# Nanobody variants against a bacterial plasmid stabilization protein

The target, a bacterial plasmid stabilization system protein: MYRVVIQPTAFKLLKEISDRRILKKISDRIDKLKESPEIQGKPLLGELDGYYSVRAVGQRYRIIYAIEQAQVTVMIVALGIRKDGSKQDVYALAKKLLRLGLLDESEEDQDDD

The starting nanobody: EVQLLESGGGLVQPGGSLRLSCAASGFTVSSYFMSWVRQAPGKGPEWVSAIGARSKETDYADSVKGRFTISRDNSKNTLYLQMNSLRAEDTAVYYCAKYVYSGGDIDEYRGQGTLVTVSS

The two are predicted to dock like this:
Amino acid sequence: MYRVVIQPTAFKLLKEISDRRILKKISDRIDKLKESPEIQGKPLLGELDGYYSVRAVGQRYRIIYAIEQAQVTVMIVALGIRKDGSKQDVYALAKKLLRLGLLDESEEDQDDD
Amino acid sequence: EVQLLESGGGLVQPGGSLRLSCAASGFTVSSYFMSWVRQAPGKGPEWVSAIGARSKETDYADSVKGRFTISRDNSKNTLYLQMNSLRAEDTAVYYCAKYVYSGGDIDEYRGQGTLVTVSS
Repeated sequence: MYRVVIQPTAFKLLKEISDRRILKKISDRIDKLKESPEIQGKPLLGELDGYYSVRAVGQRYRIIYAIEQAQVTVMIVALGIRKDGSKQDVYALAKKLLRLGLLDESEEDQDDD
Repeated sequence: EVQLLESGGGLVQPGGSLRLSCAASGFTVSSYFMSWVRQAPGKGPEWVSAIGARSKETDYADSVKGRFTISRDNSKNTLYLQMNSLRAEDTAVYYCAKYVYSGGDIDEYRGQGTLVTVSS
């Protein structure tokens, strides 16, 4: 069973959600990632290679995470709505964090193959 | 046993600098979202800075941006706060804090704190 870690950006985004029902649905979805997180999420490609996303609260929310298998840890790096062309779009936020080097741990391997 | 031990506080003149340390035991500092929180006399706690687990992600309260720097030394299992250009308003007890996600909730664990006094 994986341990969950909420990173600072994801933590701030959770605190901005005032609707308790939405918070509970998001938390329930995060808790499911404790078991077999690698088969639950969609592996992301391109700039976000090495990350996964899952849907929450229907299709409204996405949770972006990384899996550190050696530490048996799921790292929640971003969460939020899927809204193309918006600064609030969760994928746009994750890409911004990555370009600033803020998501870079041992998983930012630029070599393909 | 999980412990957080802050040190490095003291009396300093305005414009001076201090480096706070938070020595952790019973857990690996780099495995958790960590922060510095301060509490001035007669006031509620104020979040100061945060650093992400195994990441370079940091964040700062507006009141300290450009003056304070959070960092971590994984070989010493220690969290730091470098405080420069100190002001009287920075006088407070400073705590390091560990954040743990547990069952739909995020718990905060603090050390005993270290007093920083900025006075002429």

The site spanned target Arg3 to Lys12 and the helix carrying Ser27, Ile30 and Asp31, reaching Glu68, Gln71 and Leu102, just before the acidic tail. Numbering is sequential along each chain, with no antibody scheme. Nothing here was measured: the structures were predicted, and every binding outcome was inferred from them.

## The target's helices and tail

The first mutant combined S30R in CDR1 with Y101W in CDR3. Ser30 had no stable partner, while Tyr101 lay against target Val4, Ile6, Ile30 and Asp31, hydrogen bonding to Asp31 and the Ser27 backbone. The predicted outcome was a gain of affinity, and both were kept. Arg30 formed a salt bridge with target Glu105, and Trp101 traded the Ser27 bond for packing. Either charge pairing or the larger ring could have been responsible.

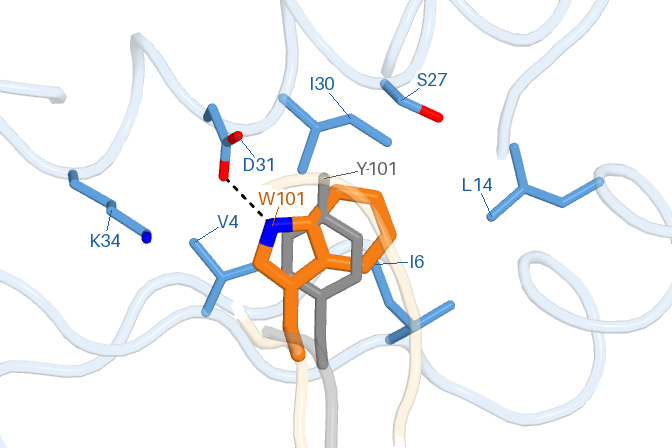
Y101W near target Val4, Ile6, Ser27, Ile30 and Asp31, with the old side chain gray, the new one orange and target residues blue. Throughout, dashed lines are the polar contacts of just the one model drawn; some don't hold up in repeat predictions, and the text doesn't count them.

S55T changed a CDR2 serine resting against target Leu103. It seemed to help predicted binding greatly and was carried forward. Thr55 touched the same leucine, while binder Arg54 and Arg72 gained hydrogen bonds to target Ser106. The branched side chain may have steadied the loop against the tail.

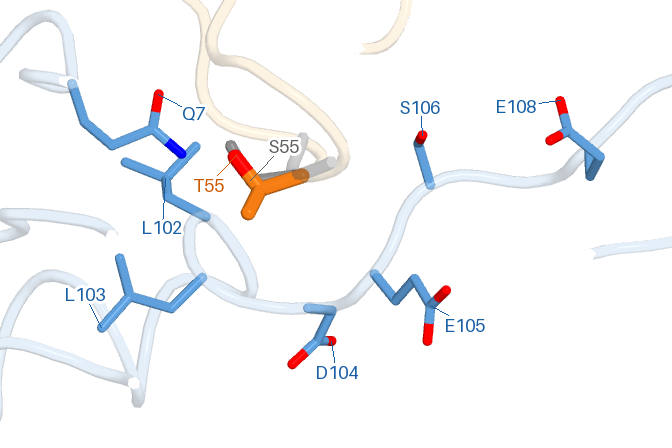
S55T beside target Leu102, Leu103, Asp104 and Ser106.

G103K replaced a CDR3 glycine that grazed target Asp31 and Lys34. It probably made no difference to modelled binding, so glycine stayed. The lysine only brushed the same pair, forming no salt bridge.

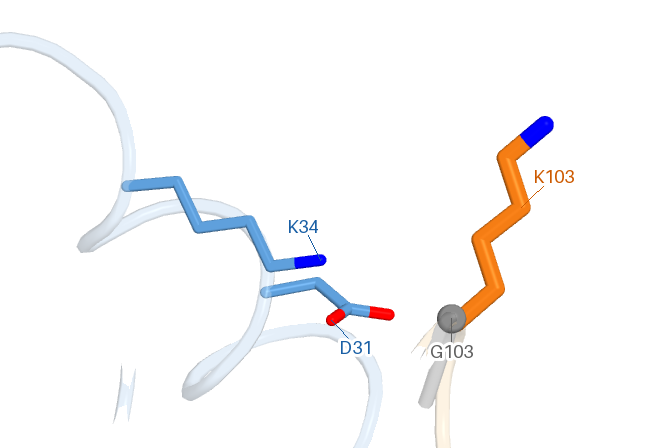
G103K with target Asp31 and Lys34.

## Around target Pro8 and Phe11

F33L in CDR1 came with I106N in CDR3. Phe33 had covered target Pro8 and Phe11, and Ile106 had touched target Ile6 and Phe11. Relative to the best design so far, this mutant was predicted to bind better, and both substitutions were kept. Leu33 retained both partners, and Asn106 retained only Ile6. These contacts did not explain the gain.

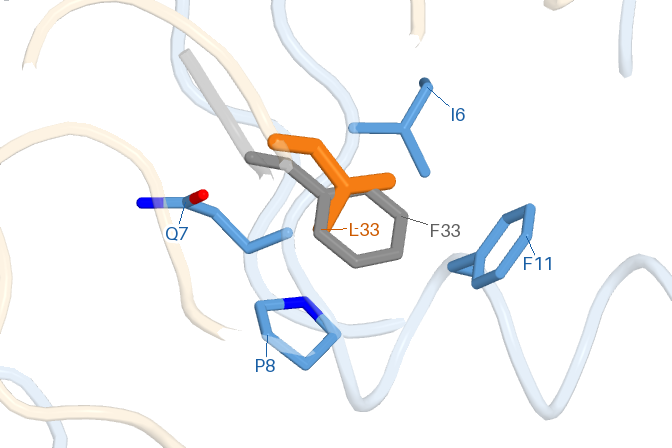
F33L near target Ile6, Gln7, Pro8 and Phe11.

E57S shortened a CDR2 glutamate that touched target Pro8 and Leu102 and hydrogen bonded to Thr9 and the Leu102 backbone. In the prediction it made for an essentially unchanged binder and was not adopted. Ser57 kept its other contacts but lost the Thr9 bonds, suggesting they were dispensable.

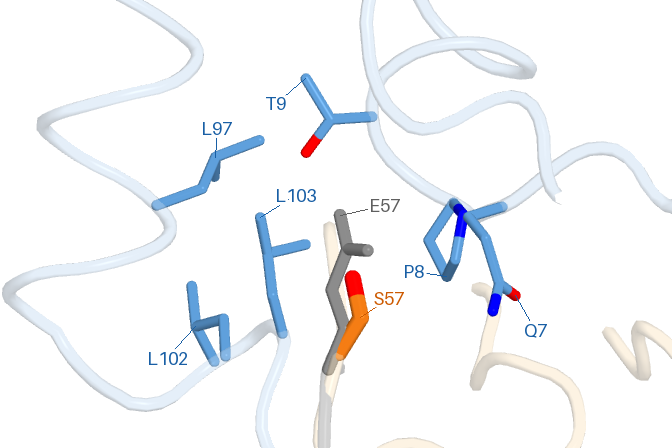
E57S beside target Pro8, Thr9 and Leu102.

T58W enlarged a CDR2 residue that only skimmed target Leu102. With it, affinity was expected to fall, so threonine stayed. Trp58 found no lasting partner, and binder Arg54 lost a hydrogen bond to target Ser106, perhaps because the bulk disturbed the loop.

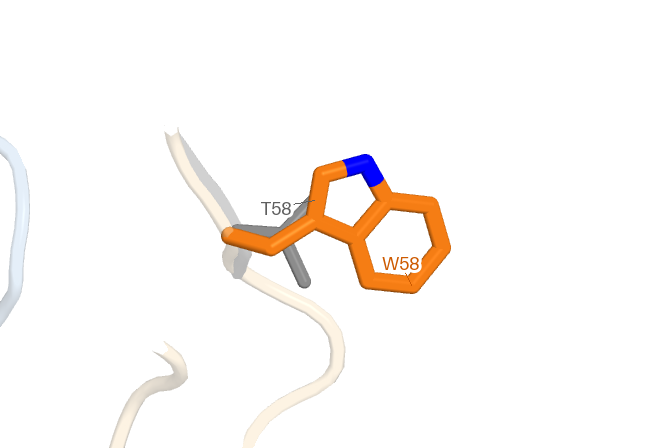
T58W, with no target residue close enough to draw.

Y99N and W101M changed CDR3 together. Tyr99 had rested on target Phe11, and Trp101 on target Val4, Ile6, Ser27 and Ile30, with a hydrogen bond to Asp31. The predicted outcome was a large loss of affinity, and the pair was dropped. The nanobody sat differently, with Asn99 at target Val4 and Ile6, and Met101 at target Phe11, Leu14 and Arg20. One or both rings probably anchored the earlier pose.

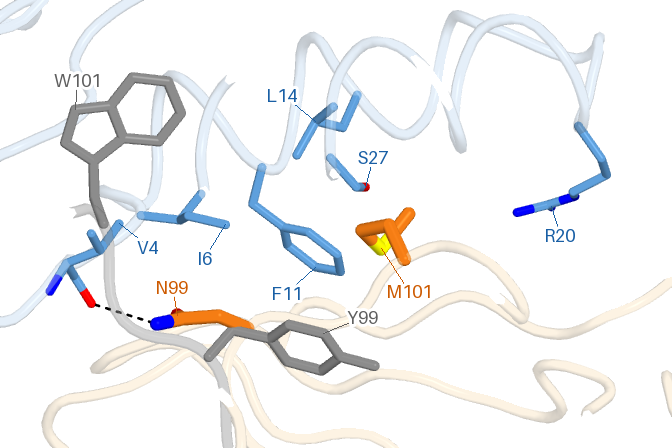
W101M and Y99N near target Val4, Ile6, Phe11, Leu14 and Arg20, with the old binder laid onto the new pose.

G52L and A53L enlarged neighboring CDR2 residues. Gly52 had brushed target Gln7 and Pro8, and the Ala53 backbone had bonded to that glutamine. The pair seemed to hurt predicted binding badly and was discarded. No reliable pose emerged, so crowding at this turn was only a plausible explanation.

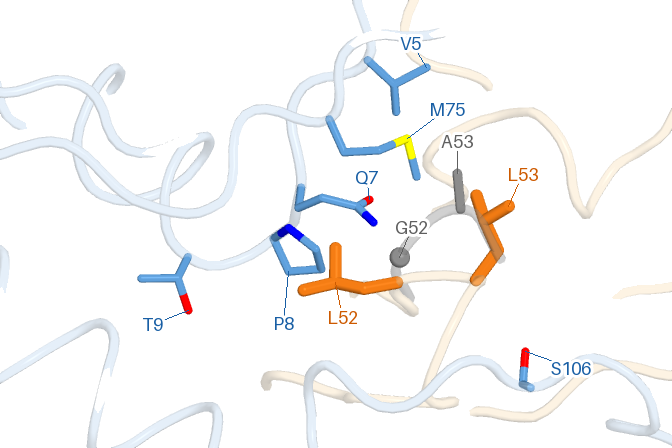
G52L and A53L laid onto the earlier design's pose, near target Val5, Gln7, Pro8 and Met75.

R30L and L33W both altered CDR1. Arg30 had engaged target Glu105, Ser106 and Glu107, while Leu33 lay on target Pro8 and Phe11. By the prediction, they probably impaired binding severely, and neither was kept. The complex could not be modelled with confidence. Lost charge pairing, an oversized ring or both might have been the cause.

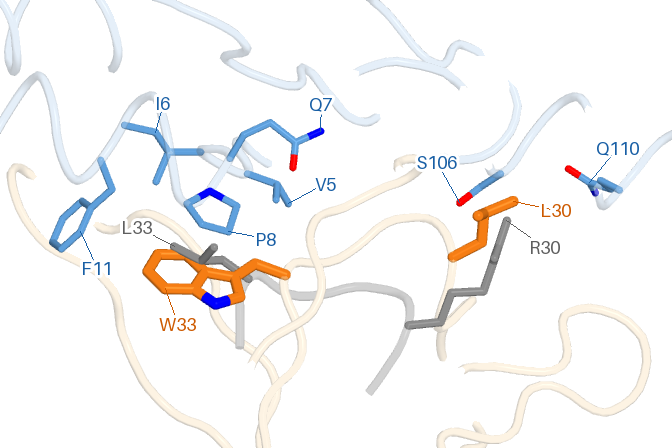
R30L and L33W with target Ile6, Pro8, Phe11 and Ser106.

D59S removed the CDR2 aspartate that formed a salt bridge with target Lys12. Relative to the best design so far, it was predicted to bind about the same and was left out. Ser59 instead touched target Pro8 and bonded to its backbone, possibly offsetting the lost bridge.

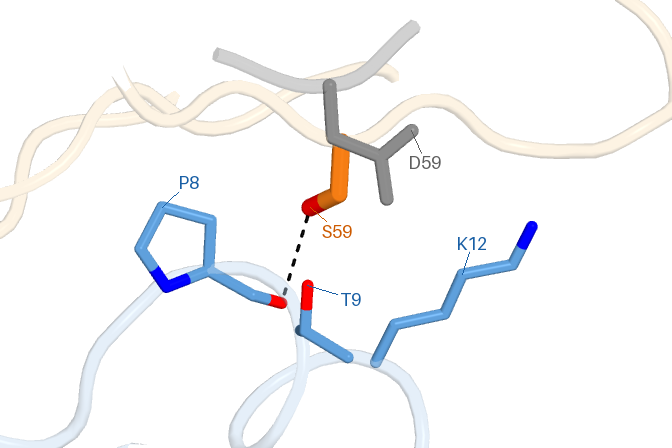
D59S beside target Pro8, Thr9 and Lys12.

## Between target Gln71 and the acidic tail

R54Y in CDR2 was paired with N106L. Arg54 had touched target Gln71, formed a salt bridge with Glu105 and used its backbone to bond to Ser106. Binder Asn106 had touched target Ile6. The pair made for a comparable binder in the model and was not kept. Tyr54 gave up the bridge but bonded to target Arg3 and Gln71 and reached Met75, while Leu106 added target Phe11. The trades apparently balanced.

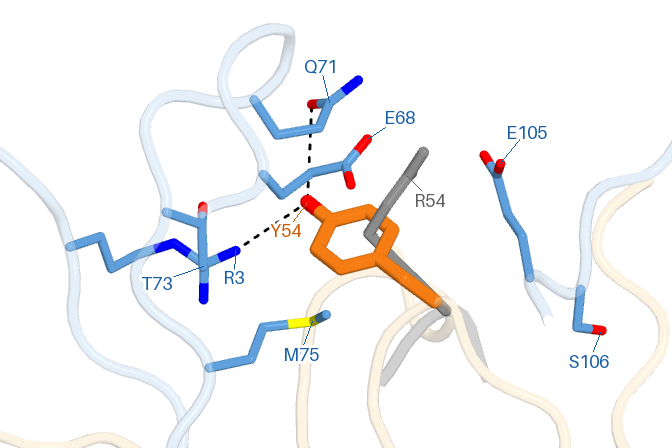
R54Y among target Arg3, Gln71, Met75, Glu105 and Ser106.

R54Y was then made alone, replacing the same arginine at target Gln71, Glu105 and Ser106. Affinity was expected to hold steady, and arginine stayed. Tyr54 preserved the backbone bonds to target Ser106 and again reached Arg3 and Met75. This suggested that the charge was replaceable, and that N106L had mattered little.

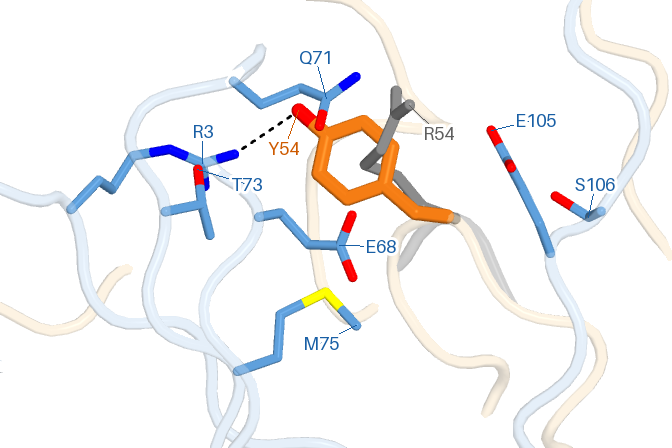
R54Y alone, near target Arg3, Gln71, Met75 and Ser106.

R54G with E57S removed that arginine side chain along with the glutamate that bonded to target Thr9. The predicted outcome was a loss of affinity, so neither was adopted. The Gly54 backbone paired with target Glu107 instead of Ser106, and binder Arg30, Thr55 and Lys56 lost earlier tail contacts. Since E57S alone had been neutral, glycine's flexibility was the likelier cause, though a joint effect remained possible.

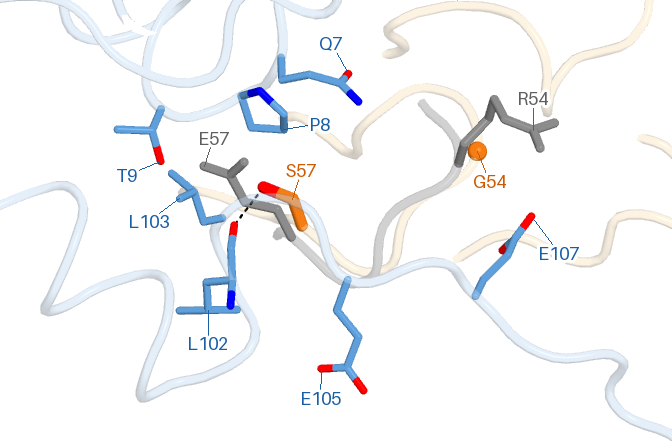
R54G and E57S with target Pro8, Thr9, Leu102, Glu105 and Glu107.

R30E with L33I reversed the charge facing target Glu105 and reshaped the leucine on target Pro8 and Phe11. This seemed to hurt predicted binding and was set aside. Glu30 sat near target Asp109, and binder Arg54 lost its salt bridge, while Ile33 kept its partners and added target Gln7. Repulsion from the tail was plausible, although neither substitution was tested alone.

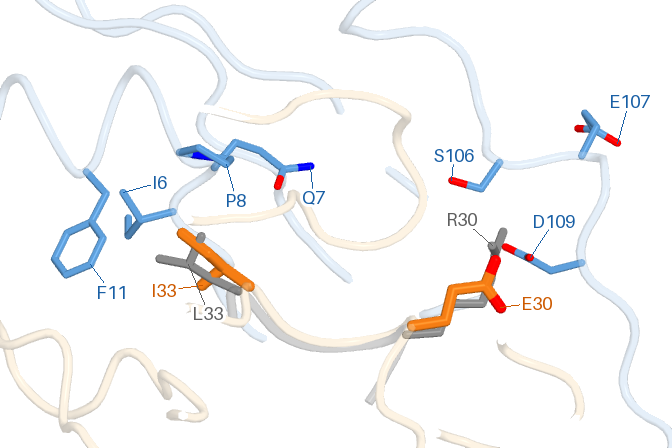
R30E and L33I near target Pro8, Phe11, Glu107 and Asp109.

## Along the target's N-terminal segment

A50G removed a CDR2 methyl group resting on target Pro8. It probably made no difference to computed binding, and alanine stayed. Gly50 only grazed the proline, while binder Trp47 reached target Phe11, perhaps compensating.

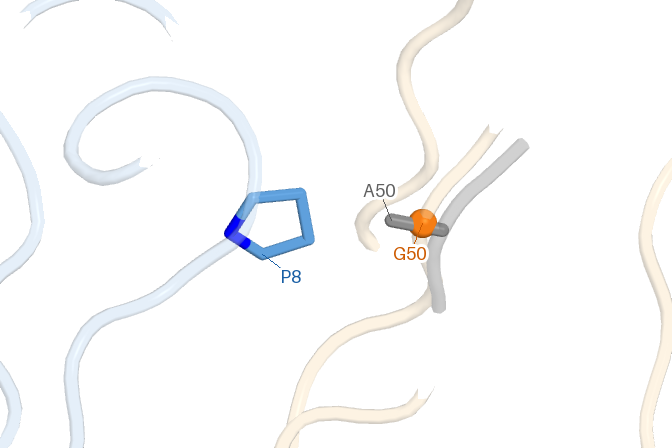
A50G beside target Pro8.

R54F with W101Y replaced the arginine at target Gln71, Glu105 and Ser106 and the tryptophan over target Val4, Ile6, Ser27 and Ile30. Relative to the best design so far, the mutant was predicted to bind worse and was dropped. Phe54 lay against target Glu68, Gln71, Thr73 and Met75 without bonding to the tail, and Tyr101 resumed most of its starting contacts. The lost tail bonds or the smaller ring at 101 could each have contributed.

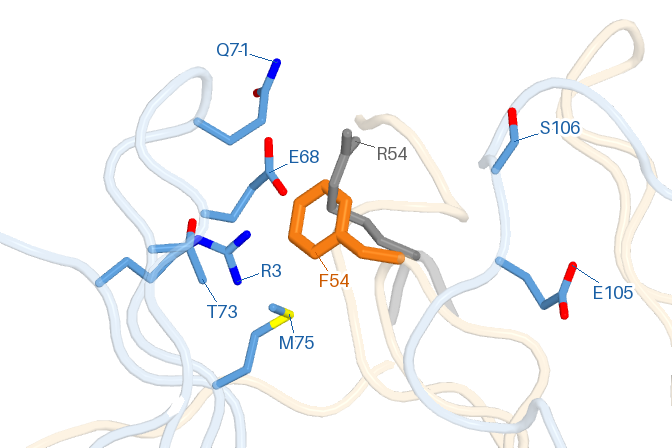
R54F among target Glu68, Gln71, Thr73 and Met75.

S31R in CDR1 came with E57D. Ser31 had lightly touched target Arg3 and Val5, and Glu57 had engaged target Pro8, Thr9 and Leu102. Together they made for a far worse predicted binder and were rejected. Arg31 bonded through its backbone to target Arg3 but brought like charges together, while Asp57 lost the bond to the target's Thr9 backbone. Given the tolerance for Ser57, repulsion seemed likelier, but the substitutions were not separated.

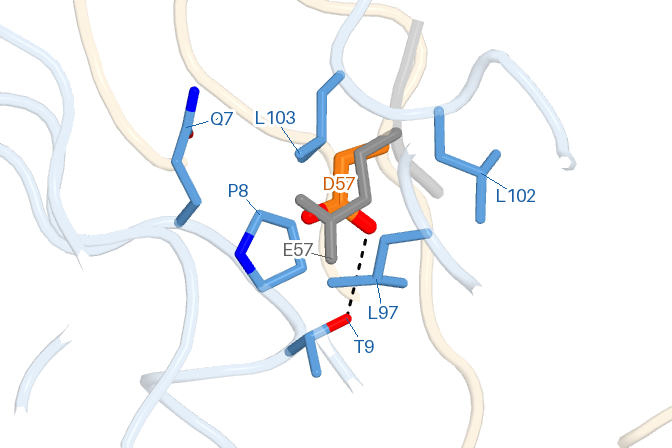
E57D near target Pro8, Thr9 and Leu102.

## The whole interface

The best design carried S30R, F33L, S55T, Y101W and I106N. It was predicted to bind far better than the start, with a confidently modelled interface.

Its sequence: EVQLLESGGGLVQPGGSLRLSCAASGFTVRSYLMSWVRQAPGKGPEWVSAIGARTKETDYADSVKGRFTISRDNSKNTLYLQMNSLRAEDTAVYYCAKYVWSGGDNDEYRGQGTLVTVSS

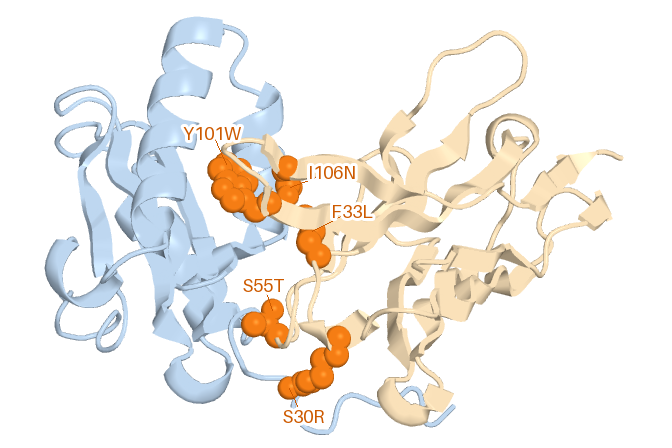
The final complex, with the target pale blue, the binder pale orange and side chains that differ from the start as orange spheres.

The predictions favored a binder that held both the target's folded surface and its acidic tail. At the tail, binder Thr55 was the only substitution to help on its own. It worked alongside backbone hydrogen bonds from binder positions 54, 56 and 57 and a positive Arg30. Position 54 accepted arginine or tyrosine.

On the folded surface, the favored binder had aromatic Tyr99 and Trp101 against hydrophobic target residues, a medium-sized Leu33 on target Pro8 and Phe11, and small residues at 52 and 53, though these preferences all came from paired substitutions. Binder positions 50, 57, 59 and 103 each tolerated a single change, and 106 appeared to accept asparagine or leucine.

The predictions argued against tryptophan at 58. With less certainty about individual blame, they also disfavored bulk at 52 and 53, tryptophan at 33, glycine or phenylalanine at 54, losing the rings at 99 and 101, removing or reversing the charge at 30, and a positive residue at 31 beside target Arg3.